Target, a lysozyme inhibitor LprI-like N-terminal domain-containing protein from Pseudomonadota: MKRLIATIVLLLPLAPLSAYAQKIDCENASSTVEMNFCAEKDFKAADKDLNVAYANAVAFIKERKLDKPYDSASFEEALRVSQRAWLAFRDADCKDLIAQEWSGGTGTAAASLECMTAKTQERTKELKDRYEEH

Starting minibinder: MTVEEFIETLSALQARLFLRMLRRRLARTPPGSKHSKRRRNLQRYIKATQAQLRRAREAERAAQ

Here is the predicted structure of the unmutated complex.
Amino acid sequence: MKRLIATIVLLLPLAPLSAYAQKIDCENASSTVEMNFCAEKDFKAADKDLNVAYANAVAFIKERKLDKPYDSASFEEALRVSQRAWLAFRDADCKDLIAQEWSGGTGTAAASLECMTAKTQERTKELKDRYEEH
Amino acid sequence: MTVEEFIETLSALQARLFLRMLRRRLARTPPGSKHSKRRRNLQRYIKATQAQLRRAREAERAAQ
């Protein structure tokens, strides 16, 4: 004997999340909350561009025909070490030092993200200048 | 809080640091009509921050 289970799904009206989640126009950010959101968006874009530039730098190195002890493997390792050192500097300068400058207050997040964006765009330009073909 | 309200809370040091940040962001904003409102807002915040820097410096001198 098969039991028919009728599942009654109570559909609650879903208020549009857009009514609660304010659309943020980064061309017209006017509050500290909006400034922080837009600064984070800009940093995420800069980080994505750096990741692309780094991957292209690795590809350039792998295409080299080089002899030990300066072969492609050792070159790529040197780039990796350089990038790790740069990341550590960026975090110290943009996160830890910025937090001290603002005493962890309201301005900290935007100042930190703007610092990181600027340094990340500079590093991207440097990697592109050094490792992307003219 | 609004960015103008936030600016009015800044010490002289904080206003100087915020002004530097705004100027760097303005310099990174591409020219042309696509970002014209962003540039105008940044310029408005720069002016407000310069005014706050002057006010904060005067207040801090008077407290010495």
């Amino acid at each position: 004997m098969k039991r028919l289970i009728a599942t009654i799904v109570l559909l609650l009206p879903l208020a549009p999340l857009s009514a609660y989640a304010q659309k943020i126009d980064c061309e017209n950010a006017s509050s500290t909350v909006e400034m922080n959101f837009c600064a984070e968006k800009d940093f995420k874009a800069a980080d994505k561009d750096l990741n692309v530039a780094y991957a292209n730098a690795v590809a350039f190195i792998k295409e080299r025909k080089l002899d030990k002890p300066y072969d492609s493997a050792s070159f790529e390792e040197a780039l990796r070490v350089s990038q790790r050192a740069w990341l550590a500097f960026r975090d110290a300068d943009c996160k830890d030092l910025i937090a001290q400058e603002w005493s962890g207050g309201t301005g900290t997040a935007a100042a930190s993200l703007e610092c990181m964006t600027a340094k990340t765009q500079e590093r991207t330009k440097e990697l592109k200048d050094r490792y992307e073909e003219h | 809080m609004t960015v103008e309200e936030f600016i009015e809370t800044l010490s002289a040091l904080q206003a100087r640091l915020f002004l530097r940040m705004l100027r760097r962001r303005l310099a990174r904003t591409p020219p042309g009509s696509k970002h014209s409102k962003r540039r105008r807002n940044l310029q408005r915040y720069i002016k407000a921050t310069q005014a706050q820097l002057r006010r904060a410096r005067e207040a801090e001198r008077a407290a010495q």

The structures and binding effects described here, however plausible, were computed and not measured.

## Candidate 1

Swapping M1Q+R25D in the binder left predicted affinity about the same, and the starting design was kept. Q1 retained the backbone hydrogen bond to target T32. In binder helix 2, R25 had formed salt bridges with target D42 and E114, whereas D25 faced E114 with a like charge. Binder R24 and R28 made new contacts with E114, perhaps compensating.

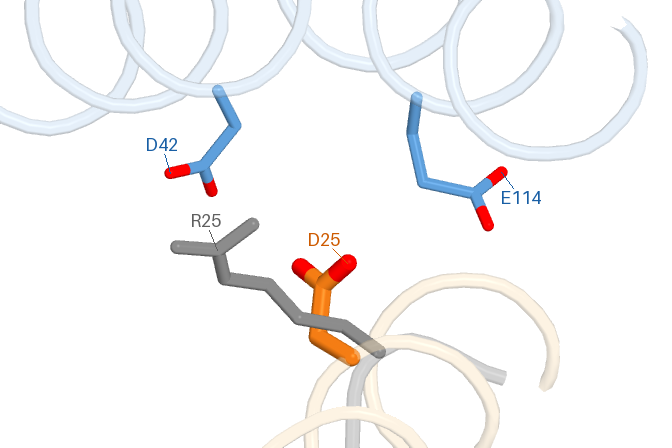
R25D beside target D42 and E114, with the old side chain in gray, the new one in orange and target residues in blue. In every panel, a dashed line is a polar contact in that particular model; only those that persist from model to model count as bonds in the text.

## Candidate 2

R28F+R38L scored level with the starting design and was set aside. F28 gave up the salt bridge to target E114. In helix 3, L38 lost the one to target E27 but still lay against that residue, with a backbone hydrogen bond. Neither bridge appeared essential here.

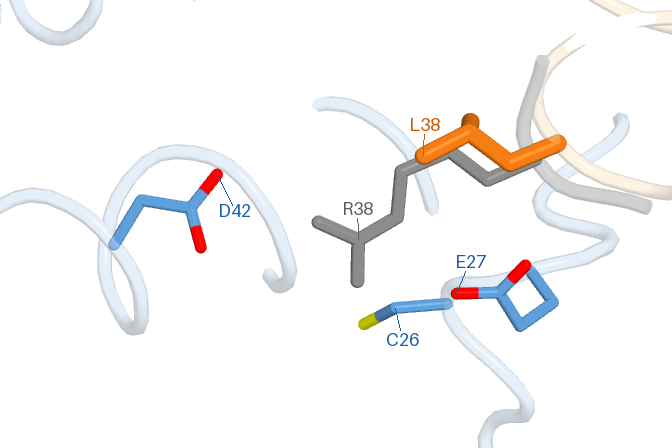
R38L with target C26, E27 and D42.

## Candidate 3

F6H+R28F was predicted to weaken binding and was dropped. In helix 1, F6 had nestled against target T32, W102, T106 and G107, but the smaller, more polar histidine reached only the threonines. F28 again lost the bridge to target E114. Since candidate 2 had tolerated that, F6H was the likelier cause.

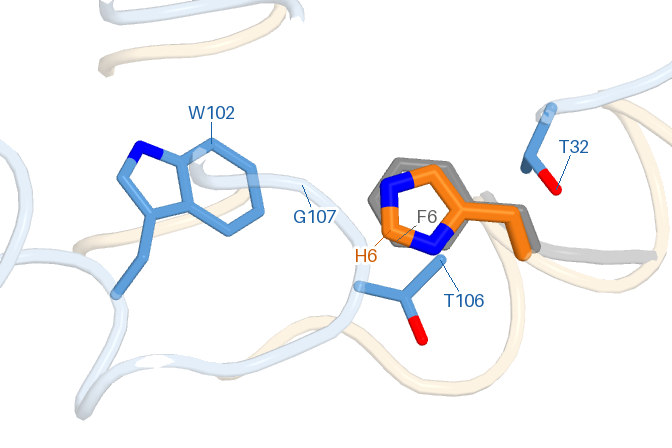
F6H among target T32, W102, T106 and G107.

## Candidate 4

L10H+H35R underperformed in silico and was discarded. Both positions lay in binder loops, where L10 had touched target W102 and H35 had hydrogen-bonded to target E27. The candidate could not be placed reliably on the target, so its contacts offered no explanation.

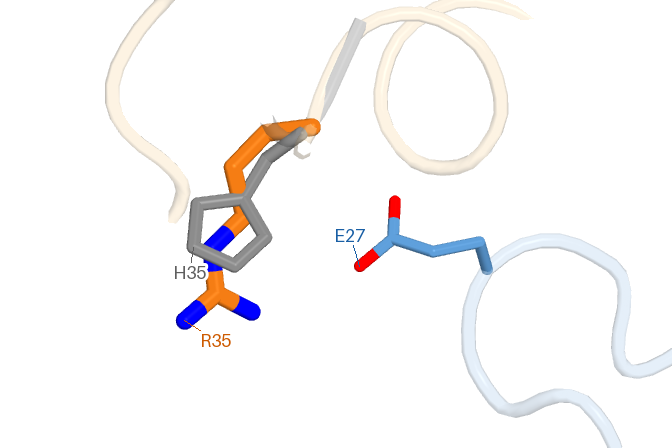
H35R near target E27.

## Candidate 5

With V3S+F6T+R38N, predicted affinity fell sharply, and the starting design stayed. V3 had rested against target S30, S31 and M35, and R38 had paired with target E27. The new binding arrangement was uncertain, but small polar residues at positions 3 and 6 may have stripped helix 1 of useful hydrophobic surface.

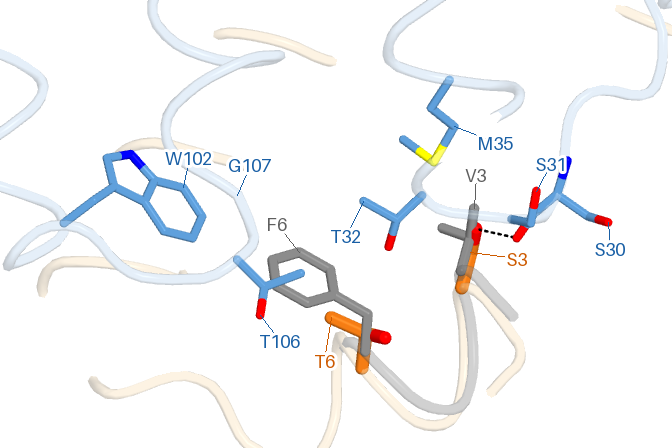
V3S+F6T with target S30, S31, T32, M35, W102, T106 and G107.

## Candidate 6

V3I+R24Q+K37Q was predicted to strengthen binding and became the best design so far. I3 kept valine's contacts, including a backbone hydrogen bond to target S30. Q24 surrendered a salt bridge to target E122, and Q37 left target E27 while staying against N28. Isoleucine's extra carbon may have improved the fit, but the contacts revealed no clear source for the gain.

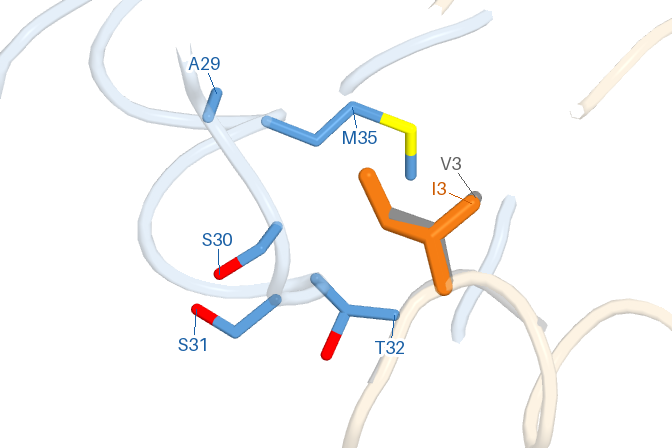
V3I against target A29, S30, S31, T32 and M35.

## Candidate 7

F18W+R38E scored below the best design so far and was not kept. In helix 2, W18 preserved phenylalanine's contacts with target M35 and W102 and added A110 and A111. E38, however, replaced the salt bridge to target E27 with a like-charge pairing, and nearby binder H35 and N41 each lost a hydrogen bond. Repulsion was a plausible cause, though the bulkier ring could also have hurt.

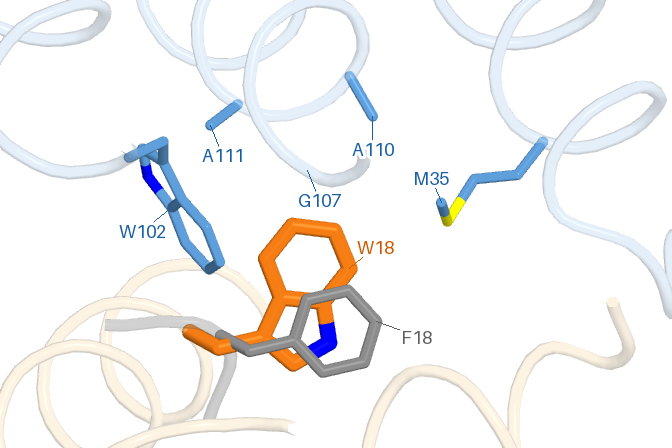
F18W with target M35, W102, G107, A110 and A111.

## Candidate 8

Predicted affinity held steady with F18Y+R38N, which was not adopted. Y18 stayed against target W102 but left M35. N38 kept the backbone hydrogen bond to target E27 without the salt bridge, while binder R28 gained a bridge to target D42. This tolerance of R38N suggested that candidate 5 had suffered mainly from its helix 1 swaps.

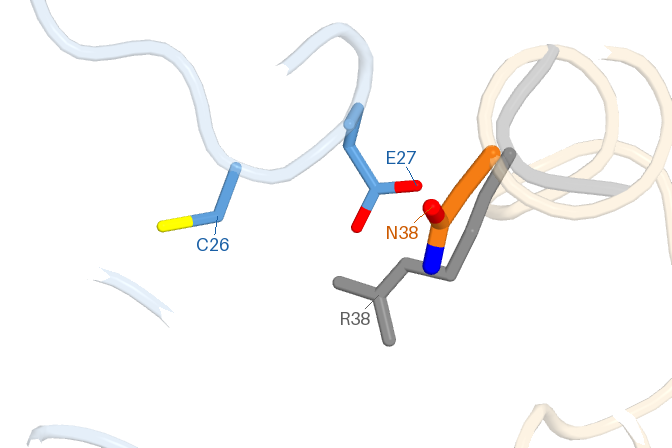
R38N beside target C26 and E27.

## Candidate 9

Q37G+Y45F made no appreciable difference in silico, so candidate 6 remained the best design so far. G37 lost the contact with target N28, and F45, lacking a hydroxyl, could not hydrogen-bond to the backbone of target A29. These helix 3 contacts seemed dispensable, although a new bridge from binder R38 to target D42 may have offset their loss.

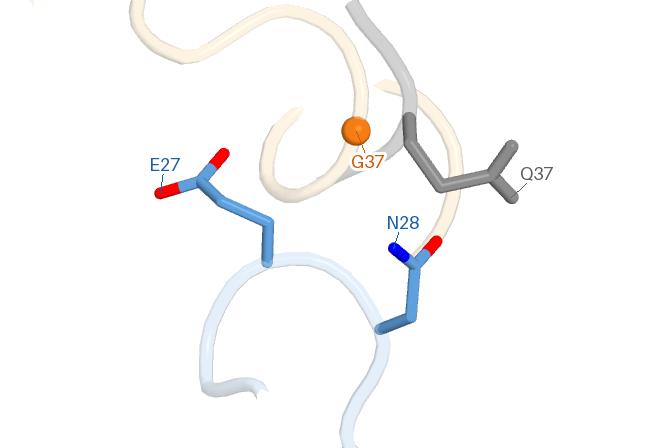
Q37G near target E27 and N28.

## Candidate 10

M1Q+Q14K raised predicted affinity and was carried forward. Q1 kept the backbone hydrogen bond to target T32, and K14 in helix 2 lay against target W102, as glutamine had. The new contacts came elsewhere, including binder L17 with target W102 and binder M21 with target A110. Helix 2 may have settled more snugly, though neither swap could be credited alone.

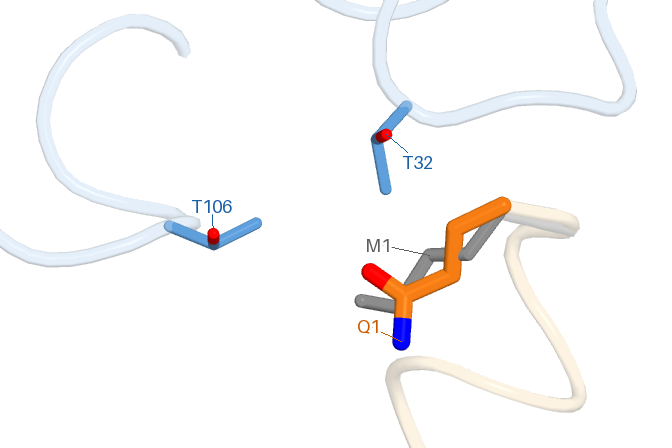
M1Q with target T32 and T106.

## Candidate 11

F18M+R38Y scored far below the best design so far and was rejected. M18 touched target W102 but no longer M35, and Y38 lay against target E27 without arginine's salt bridge or backbone hydrogen bond. Binder M21, R25 and R28 also lost contacts. Because candidate 8 had tolerated similar losses at position 18, the absence of an aromatic ring there may have mattered, as may tyrosine's bulk at 38.

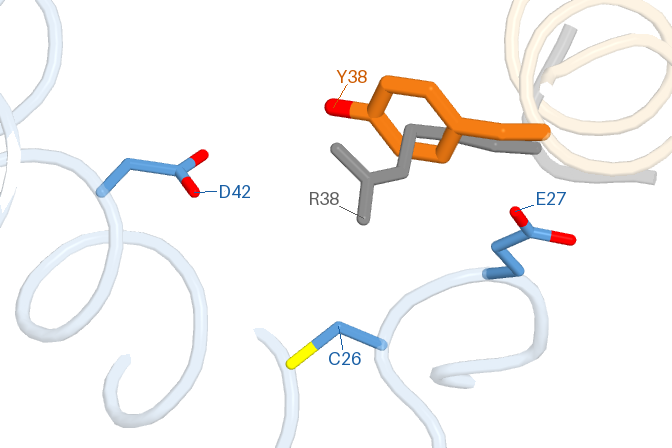
R38Y with target C26, E27 and D42.

## Candidate 12

M21W+R28L was predicted to weaken binding greatly and went no further. In helix 2, W21 kept methionine's contacts with target A110, A111 and E114, reached M35 and hydrogen-bonded to the A110 backbone. L28 lost the bridges to target D42 and E114, and binder R25 loosened its hold on E114. The large indole may have crowded the helix, or the lost charge pairs may have outweighed its added contacts.

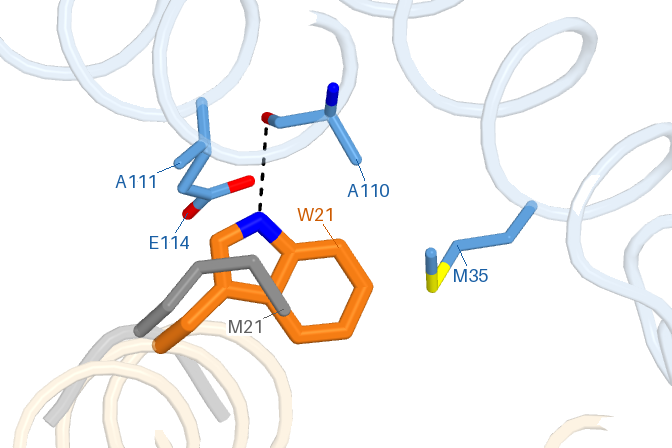
M21W among target M35, A110, A111 and E114.

## Candidate 13

Predicted affinity was much lower for F6Y+M21K+Q24N, which was abandoned. F6 and M21 had supplied nonpolar contacts, and Q24 had touched target A118. No dependable complex emerged. Burying a hydroxyl at position 6 or a charge at 21 could have been costly, but the swaps could not be separated.

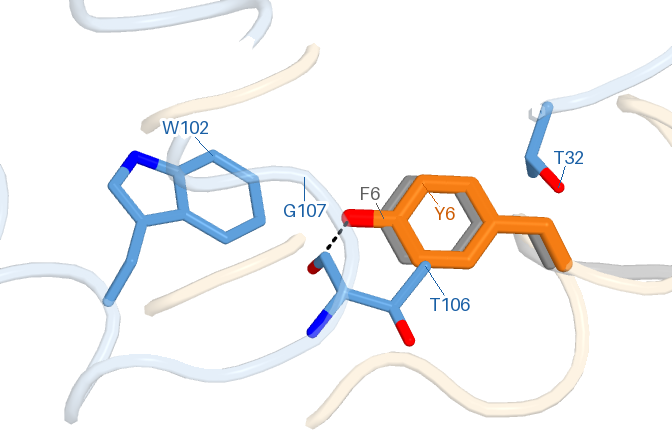
F6Y with target T32, W102, T106 and G107.

## Candidate 14

I3V+F6L underperformed in silico, leaving candidate 10 in place. V3 touched the same target residues as isoleucine. L6, like histidine earlier, reached target T32 and T106 but missed W102 and G107, and binder L17 also slipped off W102. Hydrophobicity alone seemed insufficient at position 6, although undoing V3I may have contributed.

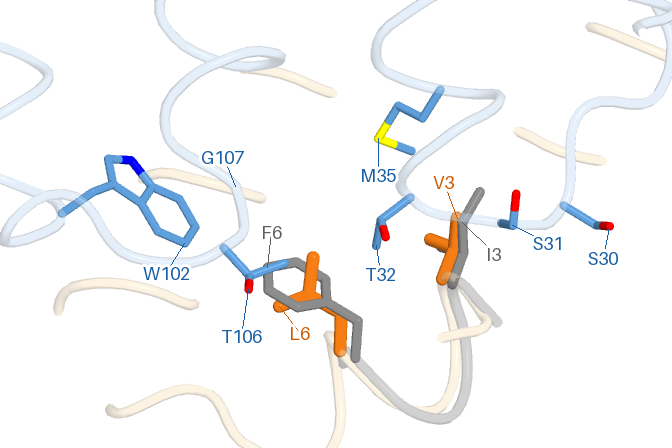
I3V+F6L with target S30, S31, T32, M35, W102, T106 and G107.

## Candidate 15

F6T+Q24R+H35N decreased predicted affinity steeply and was not retained. T6 only grazed target T32 and T106, R24 traded contact with target A118 for a faint one with E114, and N35 lost the hydrogen bond to target E27. Binder R28 also lost its bridge to target D42. The result again fitted a need for phenylalanine's broad ring at position 6.

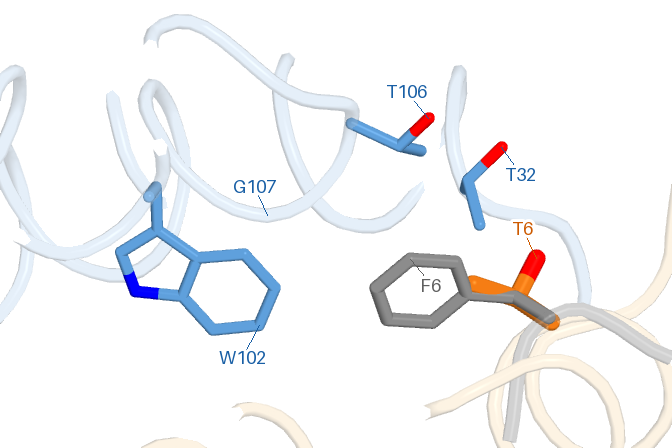
F6T near target T32, W102, T106 and G107.

## Candidate 16

F18K+R28Y was far behind the best design so far in silico and was dropped. F18 had covered target M35 and W102, while R28 had bridged target D42 and E114. The candidate's placement was unreliable, but a charged lysine would be expected to suit that hydrophobic surface poorly, and tyrosine could not replace the salt bridges.

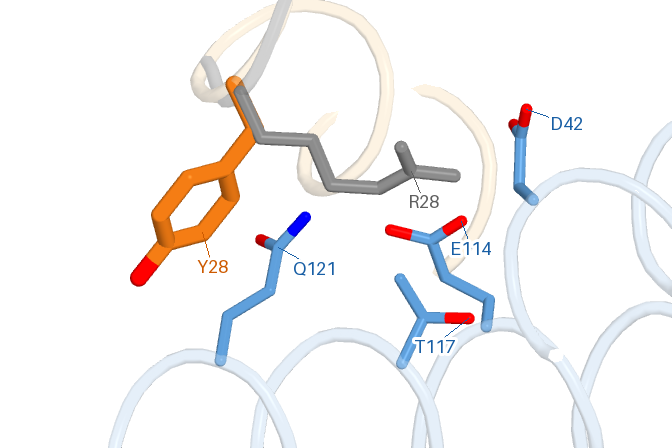
R28Y, laid onto the earlier design's pose, with target D42, E114, T117 and Q121.

## Candidate 17

L13T+M21F outperformed candidate 10 in silico and became the best design so far. Position 13 in helix 2 made no lasting target contact before or after. F21 kept target A110, A111 and E114 and added M35, although binder F6 lost touch with target G107. Tryptophan had also reached M35, so phenylalanine may have filled the space with less crowding, but R28 was intact this time and L13T could have helped indirectly.

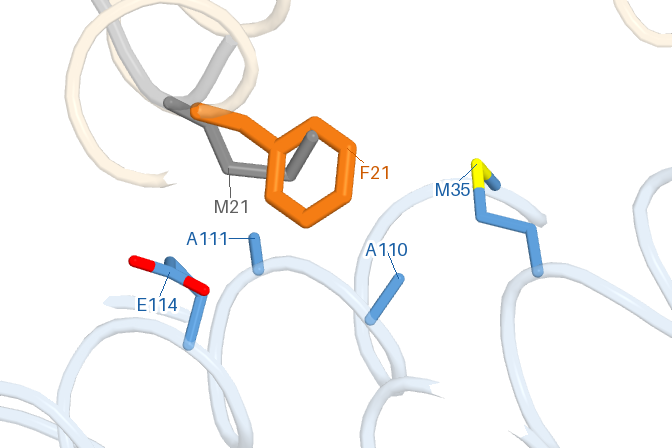
M21F against target M35, A110, A111 and E114.

## Candidate 18

Q1M+K14Q+Q52R lowered predicted affinity and was set aside. M1 still hydrogen-bonded to target T32, Q14 still touched target W102, and position 52 in helix 3 remained without a regular target partner. The contacts did not explain the decline, though it was consistent with undoing candidate 10's swaps.

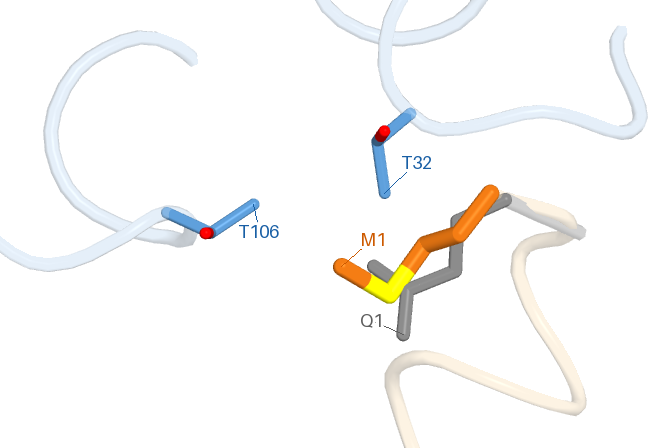
Q1M beside target T32 and T106.

## Candidate 19

L10E+L17F was predicted to weaken binding markedly and was rejected. In helix 2, F17 touched target E101 and W102 just as leucine had, whereas E10 all but lost contact with W102. A carboxylate probably made a poor partner for that ring, in keeping with the decline when histidine occupied position 10, though neither swap at 10 was tested alone.

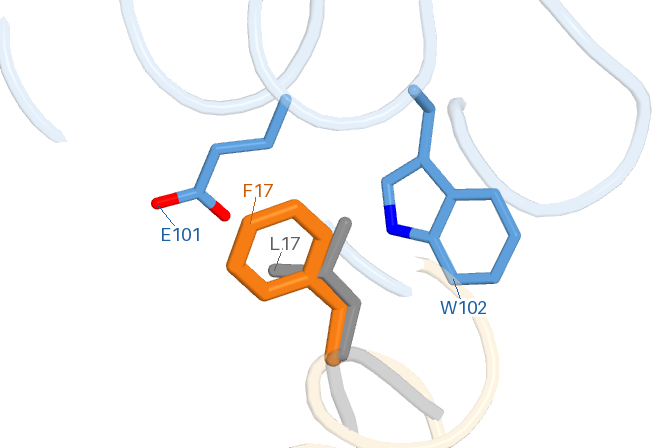
L17F with target E101 and W102.

## The resulting design

Candidate 17 was the overall best, scoring far above the start with a confidently predicted interface. It carried M1Q+V3I+L13T+Q14K+M21F+R24Q+K37Q.

Final sequence: QTIEEFIETLSATKARLFLRFLRQRLARTPPGSKHSQRRRNLQRYIKATQAQLRRAREAERAAQ

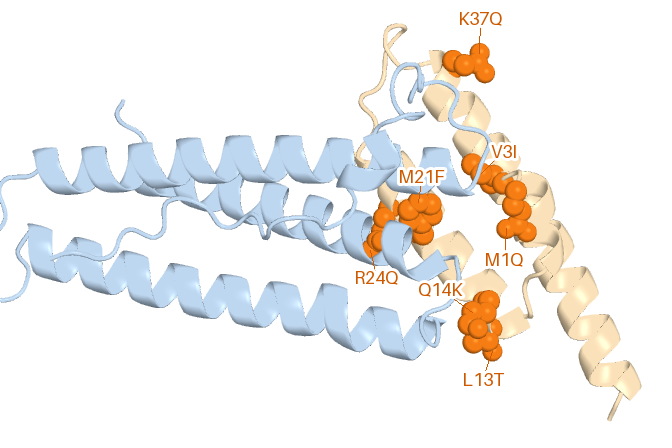
The final complex, with the target in pale blue, the binder in pale orange and side chains that differ from the start as orange spheres.

## What the target wants

The predictions favored a close hydrophobic fit around target M35 and W102, supplied by binder I3, F6, L10, L17, F18 and F21. Every candidate that replaced F6 scored lower. Position 18 appeared to need an aromatic ring, with tyrosine tolerated, and phenylalanine at 21 fared better than tryptophan or lysine. Q1 and K14 were favored as a pair. Since swaps always came in groups, these individual preferences remained inferences.

Around that core, the predictions favored keeping binder R25 and R28 facing target D42 and E114, with H35 and R38 near target E27, although individual salt bridges could be lost without a predicted penalty. Position 38 accepted leucine or asparagine, and positions 37 and 45 seemed permissive. The predictions argued against small or polar residues at 6, charge at 10, 18 or 21, and glutamate or tyrosine at 38. Extra contacts from a larger side chain did not by themselves ensure higher predicted affinity.